Researcher: The target is bacterial large ribosomal subunit protein uL29: MTMDAKELRALSPEELREKHRQSKEELFNLRFQSAVGQLTNTSRIREVKRTIARILTVLRDKETGEVAAGVRR

The starting antibody Fv, numbered sequentially along each chain (H: heavy, L: light), is: VH: EVQLVESGGGLVQPKGSLKLSCATSGFTFSNYEMHWVRQAPGKDLEWVARITSKAENYATYYAASVKDRITISRDDSQSMLYLEMNSLRSEDTAMYYCVRLVLLPGLYILEFWGQGTTLTVSS VL: EIQMTQTTSSLSASLGDRVTISCRASQDIFDYLNWYQQQPDGAVKLLIYYESILESGVPSRFSGSGSGTDYSLTITNLEQEDIATYFCQQGLSPPLTFGGGTKLEIK

Structure prediction before any mutation:
Amino acid sequence: MTMDAKELRALSPEELREKHRQSKEELFNLRFQSAVGQLTNTSRIREVKRTIARILTVLRDKETGEVAAGVRR
Amino acid sequence: EVQLVESGGGLVQPKGSLKLSCATSGFTFSNYEMHWVRQAPGKDLEWVARITSKAENYATYYAASVKDRITISRDDSQSMLYLEMNSLRSEDTAMYYCVRLVLLPGLYILEFWGQGTTLTVSS
Amino acid sequence: EIQMTQTTSSLSASLGDRVTISCRASQDIFDYLNWYQQQPDGAVKLLIYYESILESGVPSRFSGSGSGTDYSLTITNLEQEDIATYFCQQGLSPPLTFGGGTKLEIK
């Protein structure tokens, strides 16, 4: 489910990028559901945003995140 | 400690040329994409140019407003970033910032900024 | 090219106030929005990235919010050191573009 920062730090940068991609996809779908009045779990948007923020924070803290920024776009 | 120090600014006549420098330290320079951003007096920040890392083969990109007059380059052995500007115009008068980029998944971040160096193109 | 607009160019507030600075994108930028503080001497630093993540060393009285095309920076308990110009920047795609800035003054 939702992972805390400690659990996320145990993941590789590649695994973190995949979790980020999945979370961004979920957030897009939730926002679409909200816009059309079909969202029943209104707290889920906030939860997914927090998950994304944690992933990006962990990627930023890892040296690989800074190196990857210089390498990939 | 990451440091970015711009230099080479000054007063130049129209149609003149100038080369700005940015000395960097405290990080492995070759791993990072570098940017130049400028701000004319009383105006918005404007992105000018970028040069990618060694791993991305030093690709260069320019804002449309400066294309063909400006060349961004780097010397990884000296940890230096450069901006060579030719055919200078009054609208090139600005503070020029050297900036280190961080790219997170899908997100461009202008992470560290130098103090800036001022270029003034006289009339 | 994605245009970023900050309609308020200057803003006066008292010490201890809460202020909110707005930023609008010309298209959805999917939370790829950063905020910068520019001091009166011209020094620029990153405050917030990805809409709401505080850069290390930034006081918690700064916060970001928003989604889609509409984003905000909020400063609570305004202090003298917060006199600066605040810029938003879309980080989704080059060319990277900035809002026009909001100059914050203490009255």

Modeller: All structures and outcomes here come from computed predictions, not measurements.

Researcher: Rate H:p.Val102Arg with L:p.Tyr49Arg for predicted binding.

Modeller: Very harmful, most likely. H:Val102 in CDR-H3 and framework L:Tyr49 both graze target Arg60, and the variant has no reliable placement. Added positive charge there may repel, but neither mutation is tested alone.

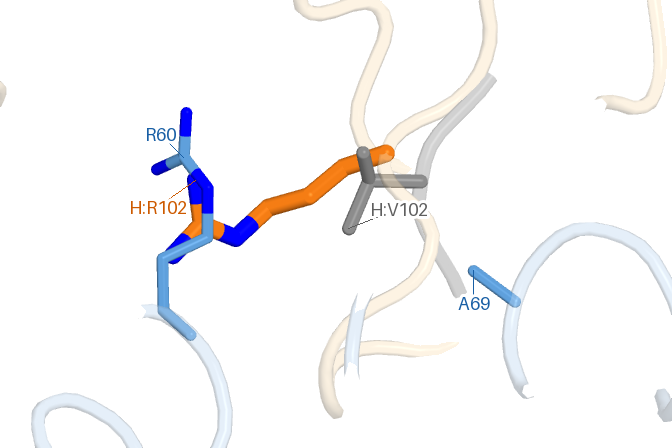
H:p.Val102Arg is overlaid on the earlier pose near target Arg60 and Ala69, with the old side chain gray, the new orange and target residues blue. Throughout, dashed lines are the polar contacts of just the one model drawn; the text follows the consensus of the predictions, so the two can differ.

Researcher: True or false: L:p.Glu55Pro would outperform the running best.

Modeller: False, it is predicted to fall far behind. L:Glu55 in CDR-L2 forms a salt bridge with target Arg60. Proline removes that charge and constrains the backbone, and no dependable pose emerges.

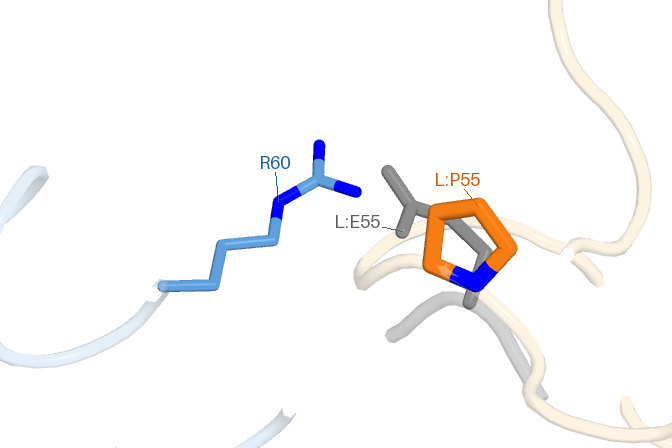
L:p.Glu55Pro is shown with target Arg60.

Researcher: Does L:p.Ile53Leu cost us any binding?

Modeller: Yes, a great deal in the prediction. L:Ile53 in CDR-L2 rests against target Ala53 and Leu56, while leucine leaves the docking uncertain. Both are hydrophobic, so the branching may matter.

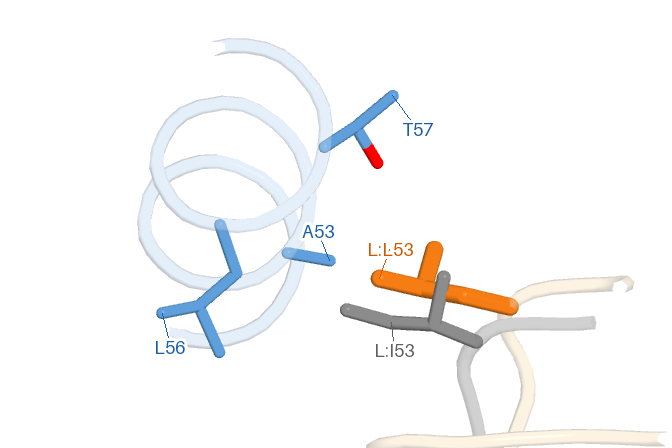
L:p.Ile53Leu is shown with target Ala53, Leu56 and Thr57.

Researcher: How does L:p.Glu55Leu rate?

Modeller: Very harmful, most likely, with no trustworthy pose. Leucine spares the backbone proline's constraint, so the shared problem is probably the lost salt bridge to target Arg60.

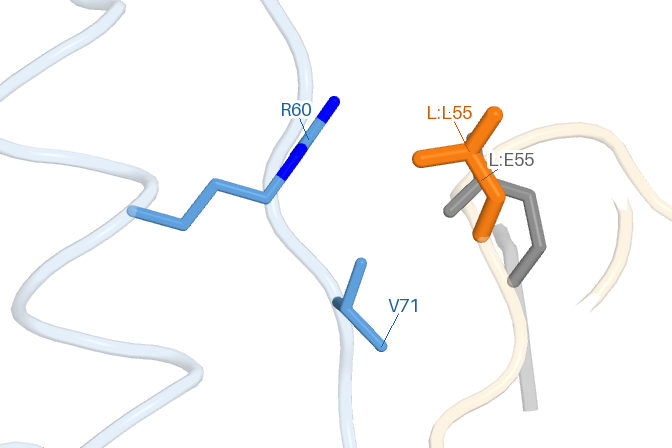
L:p.Glu55Leu is shown with target Arg60 and Val71.

Researcher: Would L:p.Ser52Ile outperform the running best?

Modeller: Yes, by a wide predicted margin, and it becomes the running best. Serine in this CDR-L2 position makes no lasting contact, whereas isoleucine meets target Lys49 and Ala53, plausibly covering their nonpolar carbons. L:Asp31 also gains a salt bridge to Lys49, and H:Pro105 reaches target Arg17.

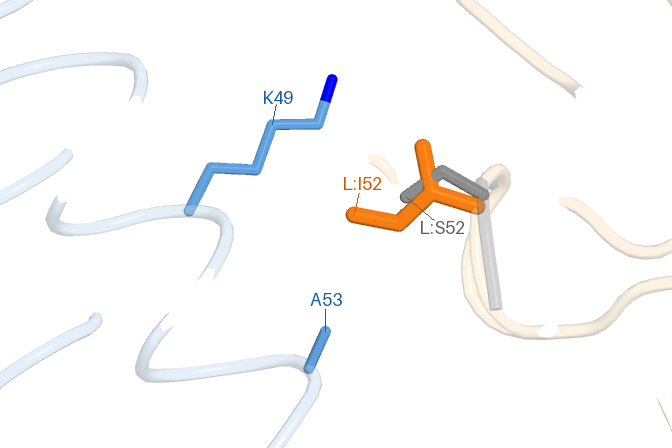
L:p.Ser52Ile is shown with target Lys49 and Ala53.

Researcher: Does H:p.Tyr32Phe with H:p.Glu111Lys cost us anything?

Modeller: Yes, predicted binding drops sharply, with no settled pose. H:Tyr32 in CDR-H1 only brushes target Glu66, but H:Glu111 in CDR-H3 lies against target Arg60 and forms a salt bridge with it. Charge reversal is the likelier cause, though it isn't isolated.

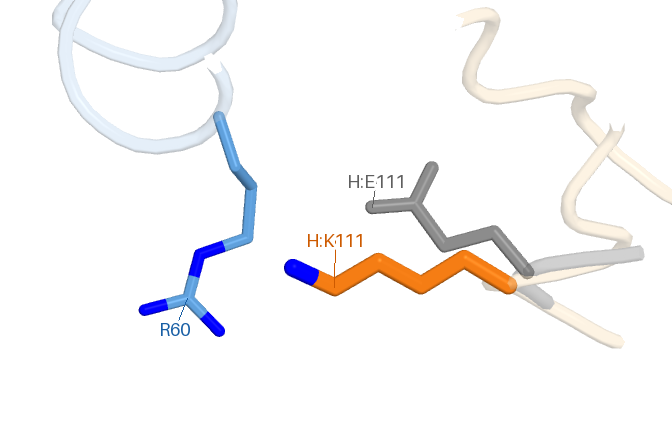
H:p.Glu111Lys is shown with target Arg60.

Researcher: Rate L:p.Tyr32Phe.

Modeller: Very harmful, most likely. This CDR-L1 tyrosine touches target Lys24 and hydrogen-bonds to it. Phenylalanine keeps the contact without the bond, and the backbone of L:Phe30 loses its own bond to Lys24. The hydroxyl may help position that lysine.

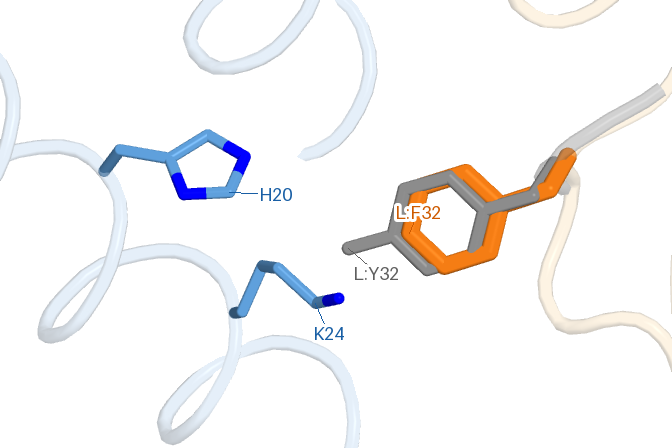
L:p.Tyr32Phe is shown with target His20 and Lys24.

Researcher: True or false: H:p.Leu103Phe would beat the running best.

Modeller: False, they are predicted to roughly tie, so leucine stays. This CDR-H3 residue trades a glancing contact with target Glu63 for packing against target Arg72. The H:Pro105 contact with target Arg17 and the L:Asp31 bridge to target Lys49 disappear, perhaps offsetting that gain.

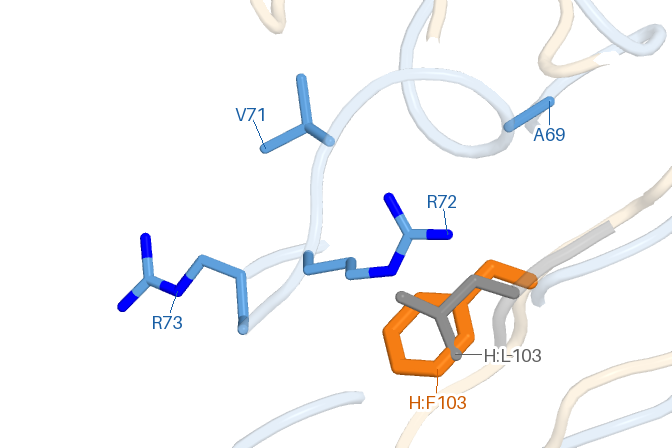
H:p.Leu103Phe is shown with target Ala69, Val71, Arg72 and Arg73.

Researcher: Is there a cost to H:p.Glu56Gln?

Modeller: No, predicted binding holds about level, and the running best stays. Neither side chain at this CDR-H2 position keeps contact with the target, so the charge presumably matters little.

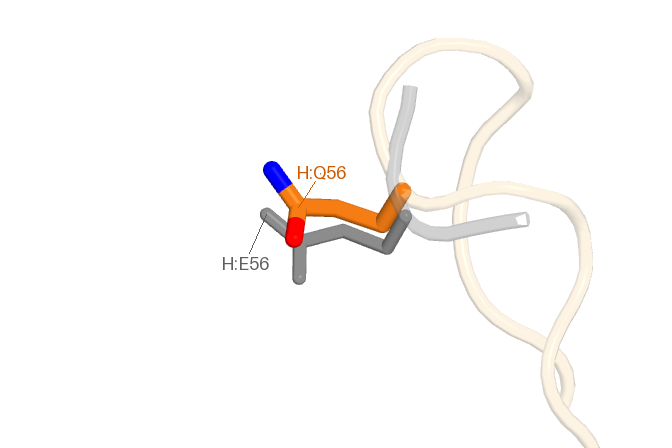
H:p.Glu56Gln is shown with no target residue close enough to draw.

Researcher: How would you rate L:p.Tyr32Trp?

Modeller: Harmful, most likely. Tryptophan stays against target Lys24 and adds target His20 but, like phenylalanine, lacks tyrosine's hydrogen bond to Lys24. Extra surface seems an incomplete substitute.

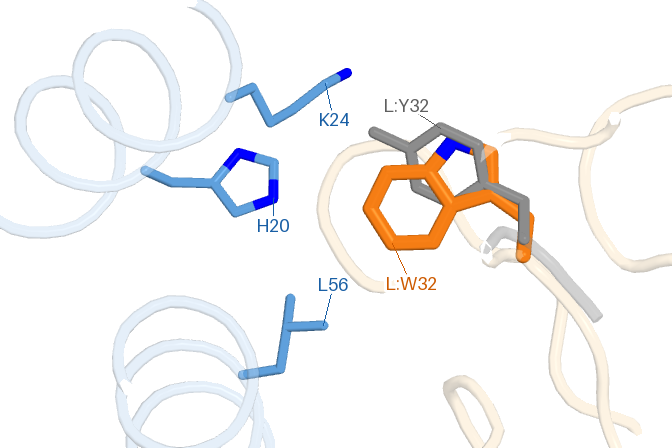
L:p.Tyr32Trp is shown with target His20, Lys24 and Leu56.

Researcher: Would H:p.Leu104Gly outperform the running best?

Modeller: No, it is expected to do far worse. H:Leu104 in CDR-H3 nestles against target Leu56, Leu59 and Arg60, whereas glycine just skims target Arg17. The pose shifts: H:Leu107 picks up target His20 and Leu56, and L:Phe30 meets Leu27, but H:Pro105 leaves His20 and Leu59, and L:Phe30 loses its bond to Lys24. The leucine appears to be a hydrophobic anchor.

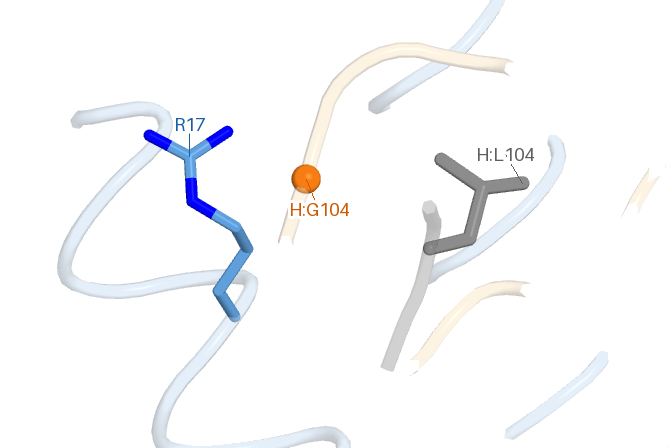
H:p.Leu104Gly is shown near target Arg17, with the old binder overlaid on the new pose.

Researcher: Does L:p.Tyr49Asn cost us binding?

Modeller: Yes, heavily in the prediction. In the running best, L:Tyr49 leans against target Arg60, and asparagine yields no credible pose. Aromatic rings pair well with arginine, and a small amide probably offers too little surface.

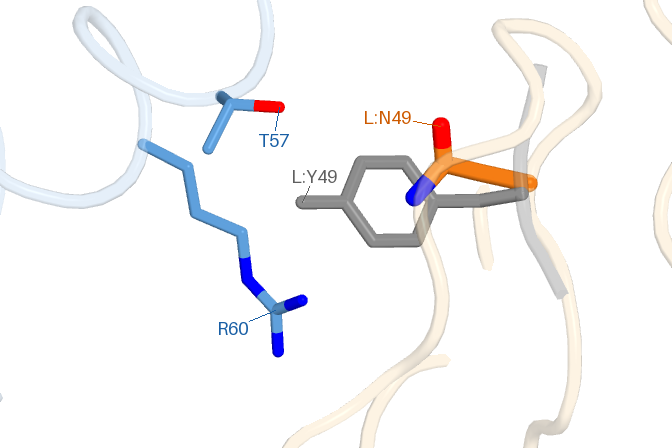
L:p.Tyr49Asn is overlaid on the earlier pose near target Thr57 and Arg60.

Researcher: Rate L:p.Tyr49His.

Modeller: Very harmful, most likely. Histidine makes only marginal contact with target Arg60, and H:Pro105 loses target Arg17. A smaller, more polar ring seems insufficient.

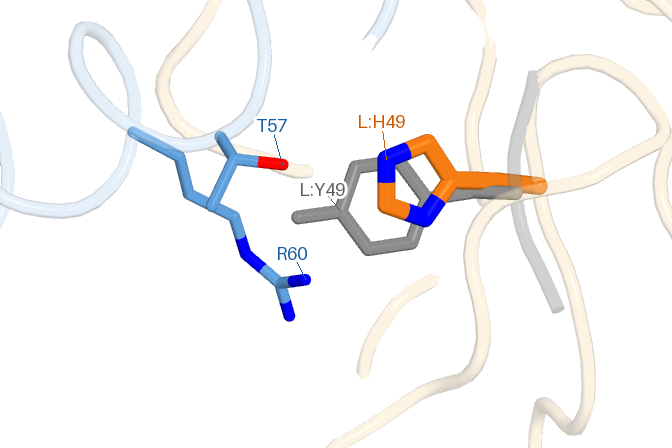
L:p.Tyr49His is shown with target Thr57 and Arg60.

Researcher: True or false: L:p.Asp31Tyr with L:p.Tyr50Arg would beat the running best.

Modeller: False, it is predicted to trail badly, with its placement unresolved. L:Asp31 in CDR-L1 bridges target Arg31 and Lys49, while L:Tyr50 in CDR-L2 covers target Ile52, Ala53 and Leu56. Losing the acid or putting a charge on that hydrophobic patch could each explain it.

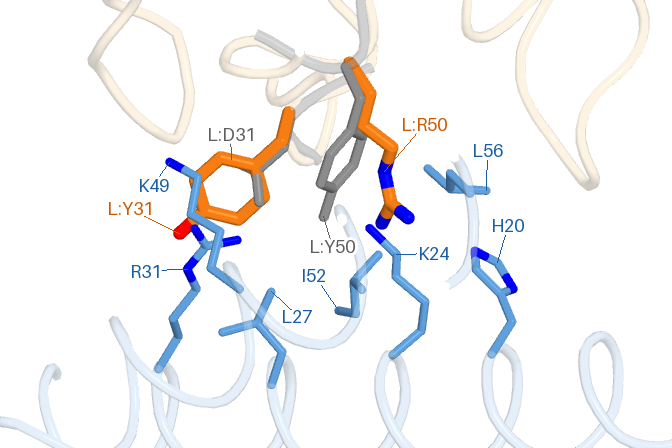
L:p.Asp31Tyr and L:p.Tyr50Arg are overlaid on the earlier pose near target residues including Arg31, Lys49, Ile52 and Leu56.

Researcher: Does H:p.Tyr32Phe with L:p.Glu51Asp cost us anything?

Modeller: No, it gains predicted binding, and both mutations join the running best. In CDR-L2, L:Asp51 keeps glutamate's salt bridge to target Lys49 and now also nestles against it, while L:Ile52 gains target Arg50. H:Phe32 grazes target Thr64 instead of Glu66. The shorter acid may allow a closer fit, but neither mutation can be credited alone.

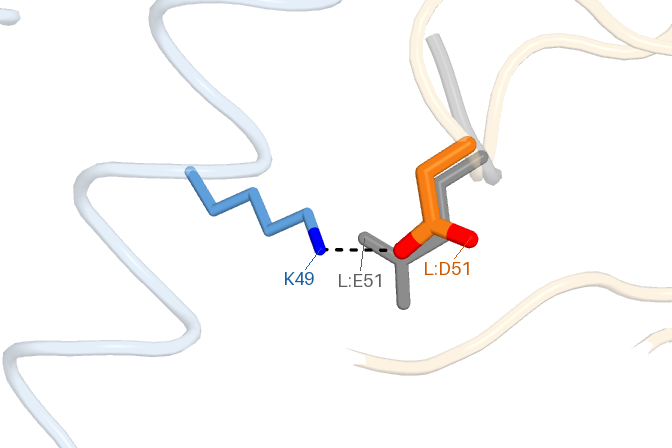
L:p.Glu51Asp is shown with target Lys49.

Researcher: Rate L:p.Asp31Arg with L:p.Ile53Leu.

Modeller: Very harmful, most likely, and no convincing pose forms. Arginine replaces the acid bridging target Arg31 and Lys49, inviting repulsion. However, leucine in place of L:Ile53, which touches target Ala53, is damaging by itself, so the arginine's share is unclear.

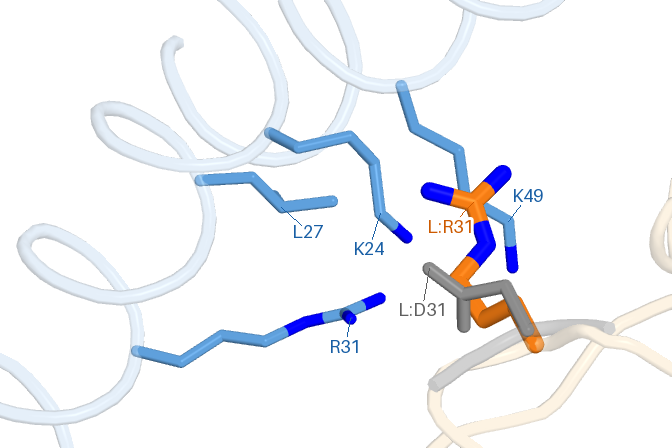
L:p.Asp31Arg is overlaid on the earlier pose near target Lys24, Leu27, Arg31 and Lys49.

Researcher: Would L:p.Tyr49Trp outperform the running best?

Modeller: No, the prediction is a near tie, so tyrosine stays. Tryptophan gives up the hydrogen bond tyrosine now makes to target Arg60 but covers Leu56, Thr57 and Arg60. H:Phe32 settles against target Thr64, while H:Pro105 loses a backbone bond to target His20. Given asparagine and histidine, a large aromatic ring seems to be what counts.

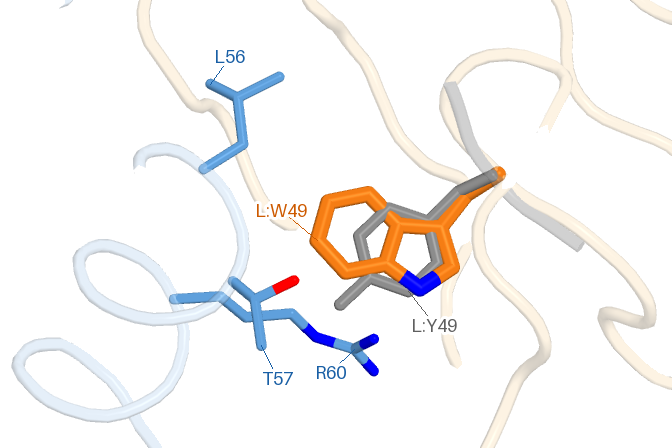
L:p.Tyr49Trp is shown with target Leu56, Thr57 and Arg60.

Researcher: Which design is best overall?

Modeller: The one carrying L:p.Ser52Ile, L:p.Glu51Asp and H:p.Tyr32Phe, with a confidently modelled interface and far better predicted binding than the start: VH: EVQLVESGGGLVQPKGSLKLSCATSGFTFSNFEMHWVRQAPGKDLEWVARITSKAENYATYYAASVKDRITISRDDSQSMLYLEMNSLRSEDTAMYYCVRLVLLPGLYILEFWGQGTTLTVSS VL: EIQMTQTTSSLSASLGDRVTISCRASQDIFDYLNWYQQQPDGAVKLLIYYDIILESGVPSRFSGSGSGTDYSLTITNLEQEDIATYFCQQGLSPPLTFGGGTKLEIK

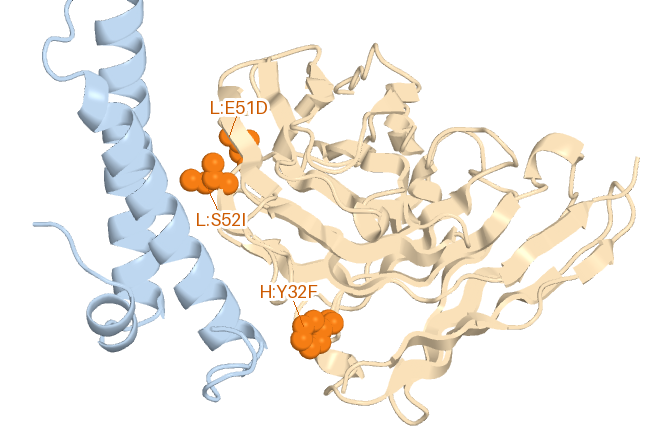
The final complex shows the target pale blue, the binder pale orange and side chains that differ from the start as orange spheres.

Researcher: What does this target want from a binder?

Modeller: The predictions favor acids facing its basic, helical surface: L:Glu55 and H:Glu111 at target Arg60, L:Asp31 at Arg31 and Lys49, and L:Asp51 at Lys49. They also favor a large aromatic at L:49 against Arg60, and tyrosine at L:32 beside Lys24.

Nonpolar side chains carry the rest. H:Leu104 and H:Pro105 cover target Leu59 and its neighbors, L:Tyr50 covers Ile52, Ala53 and Leu56, and isoleucines at L:52 and L:53 meet Ala53, with L:Ile52 giving the clearest single gain.

They disfavor removing the L:Glu55 acid, shrinking H:Leu104 or L:Tyr49, and even the mild-looking L:p.Ile53Leu and L:p.Tyr32Phe. New positive charges at the interface also look worth avoiding, though that evidence comes only from paired mutations.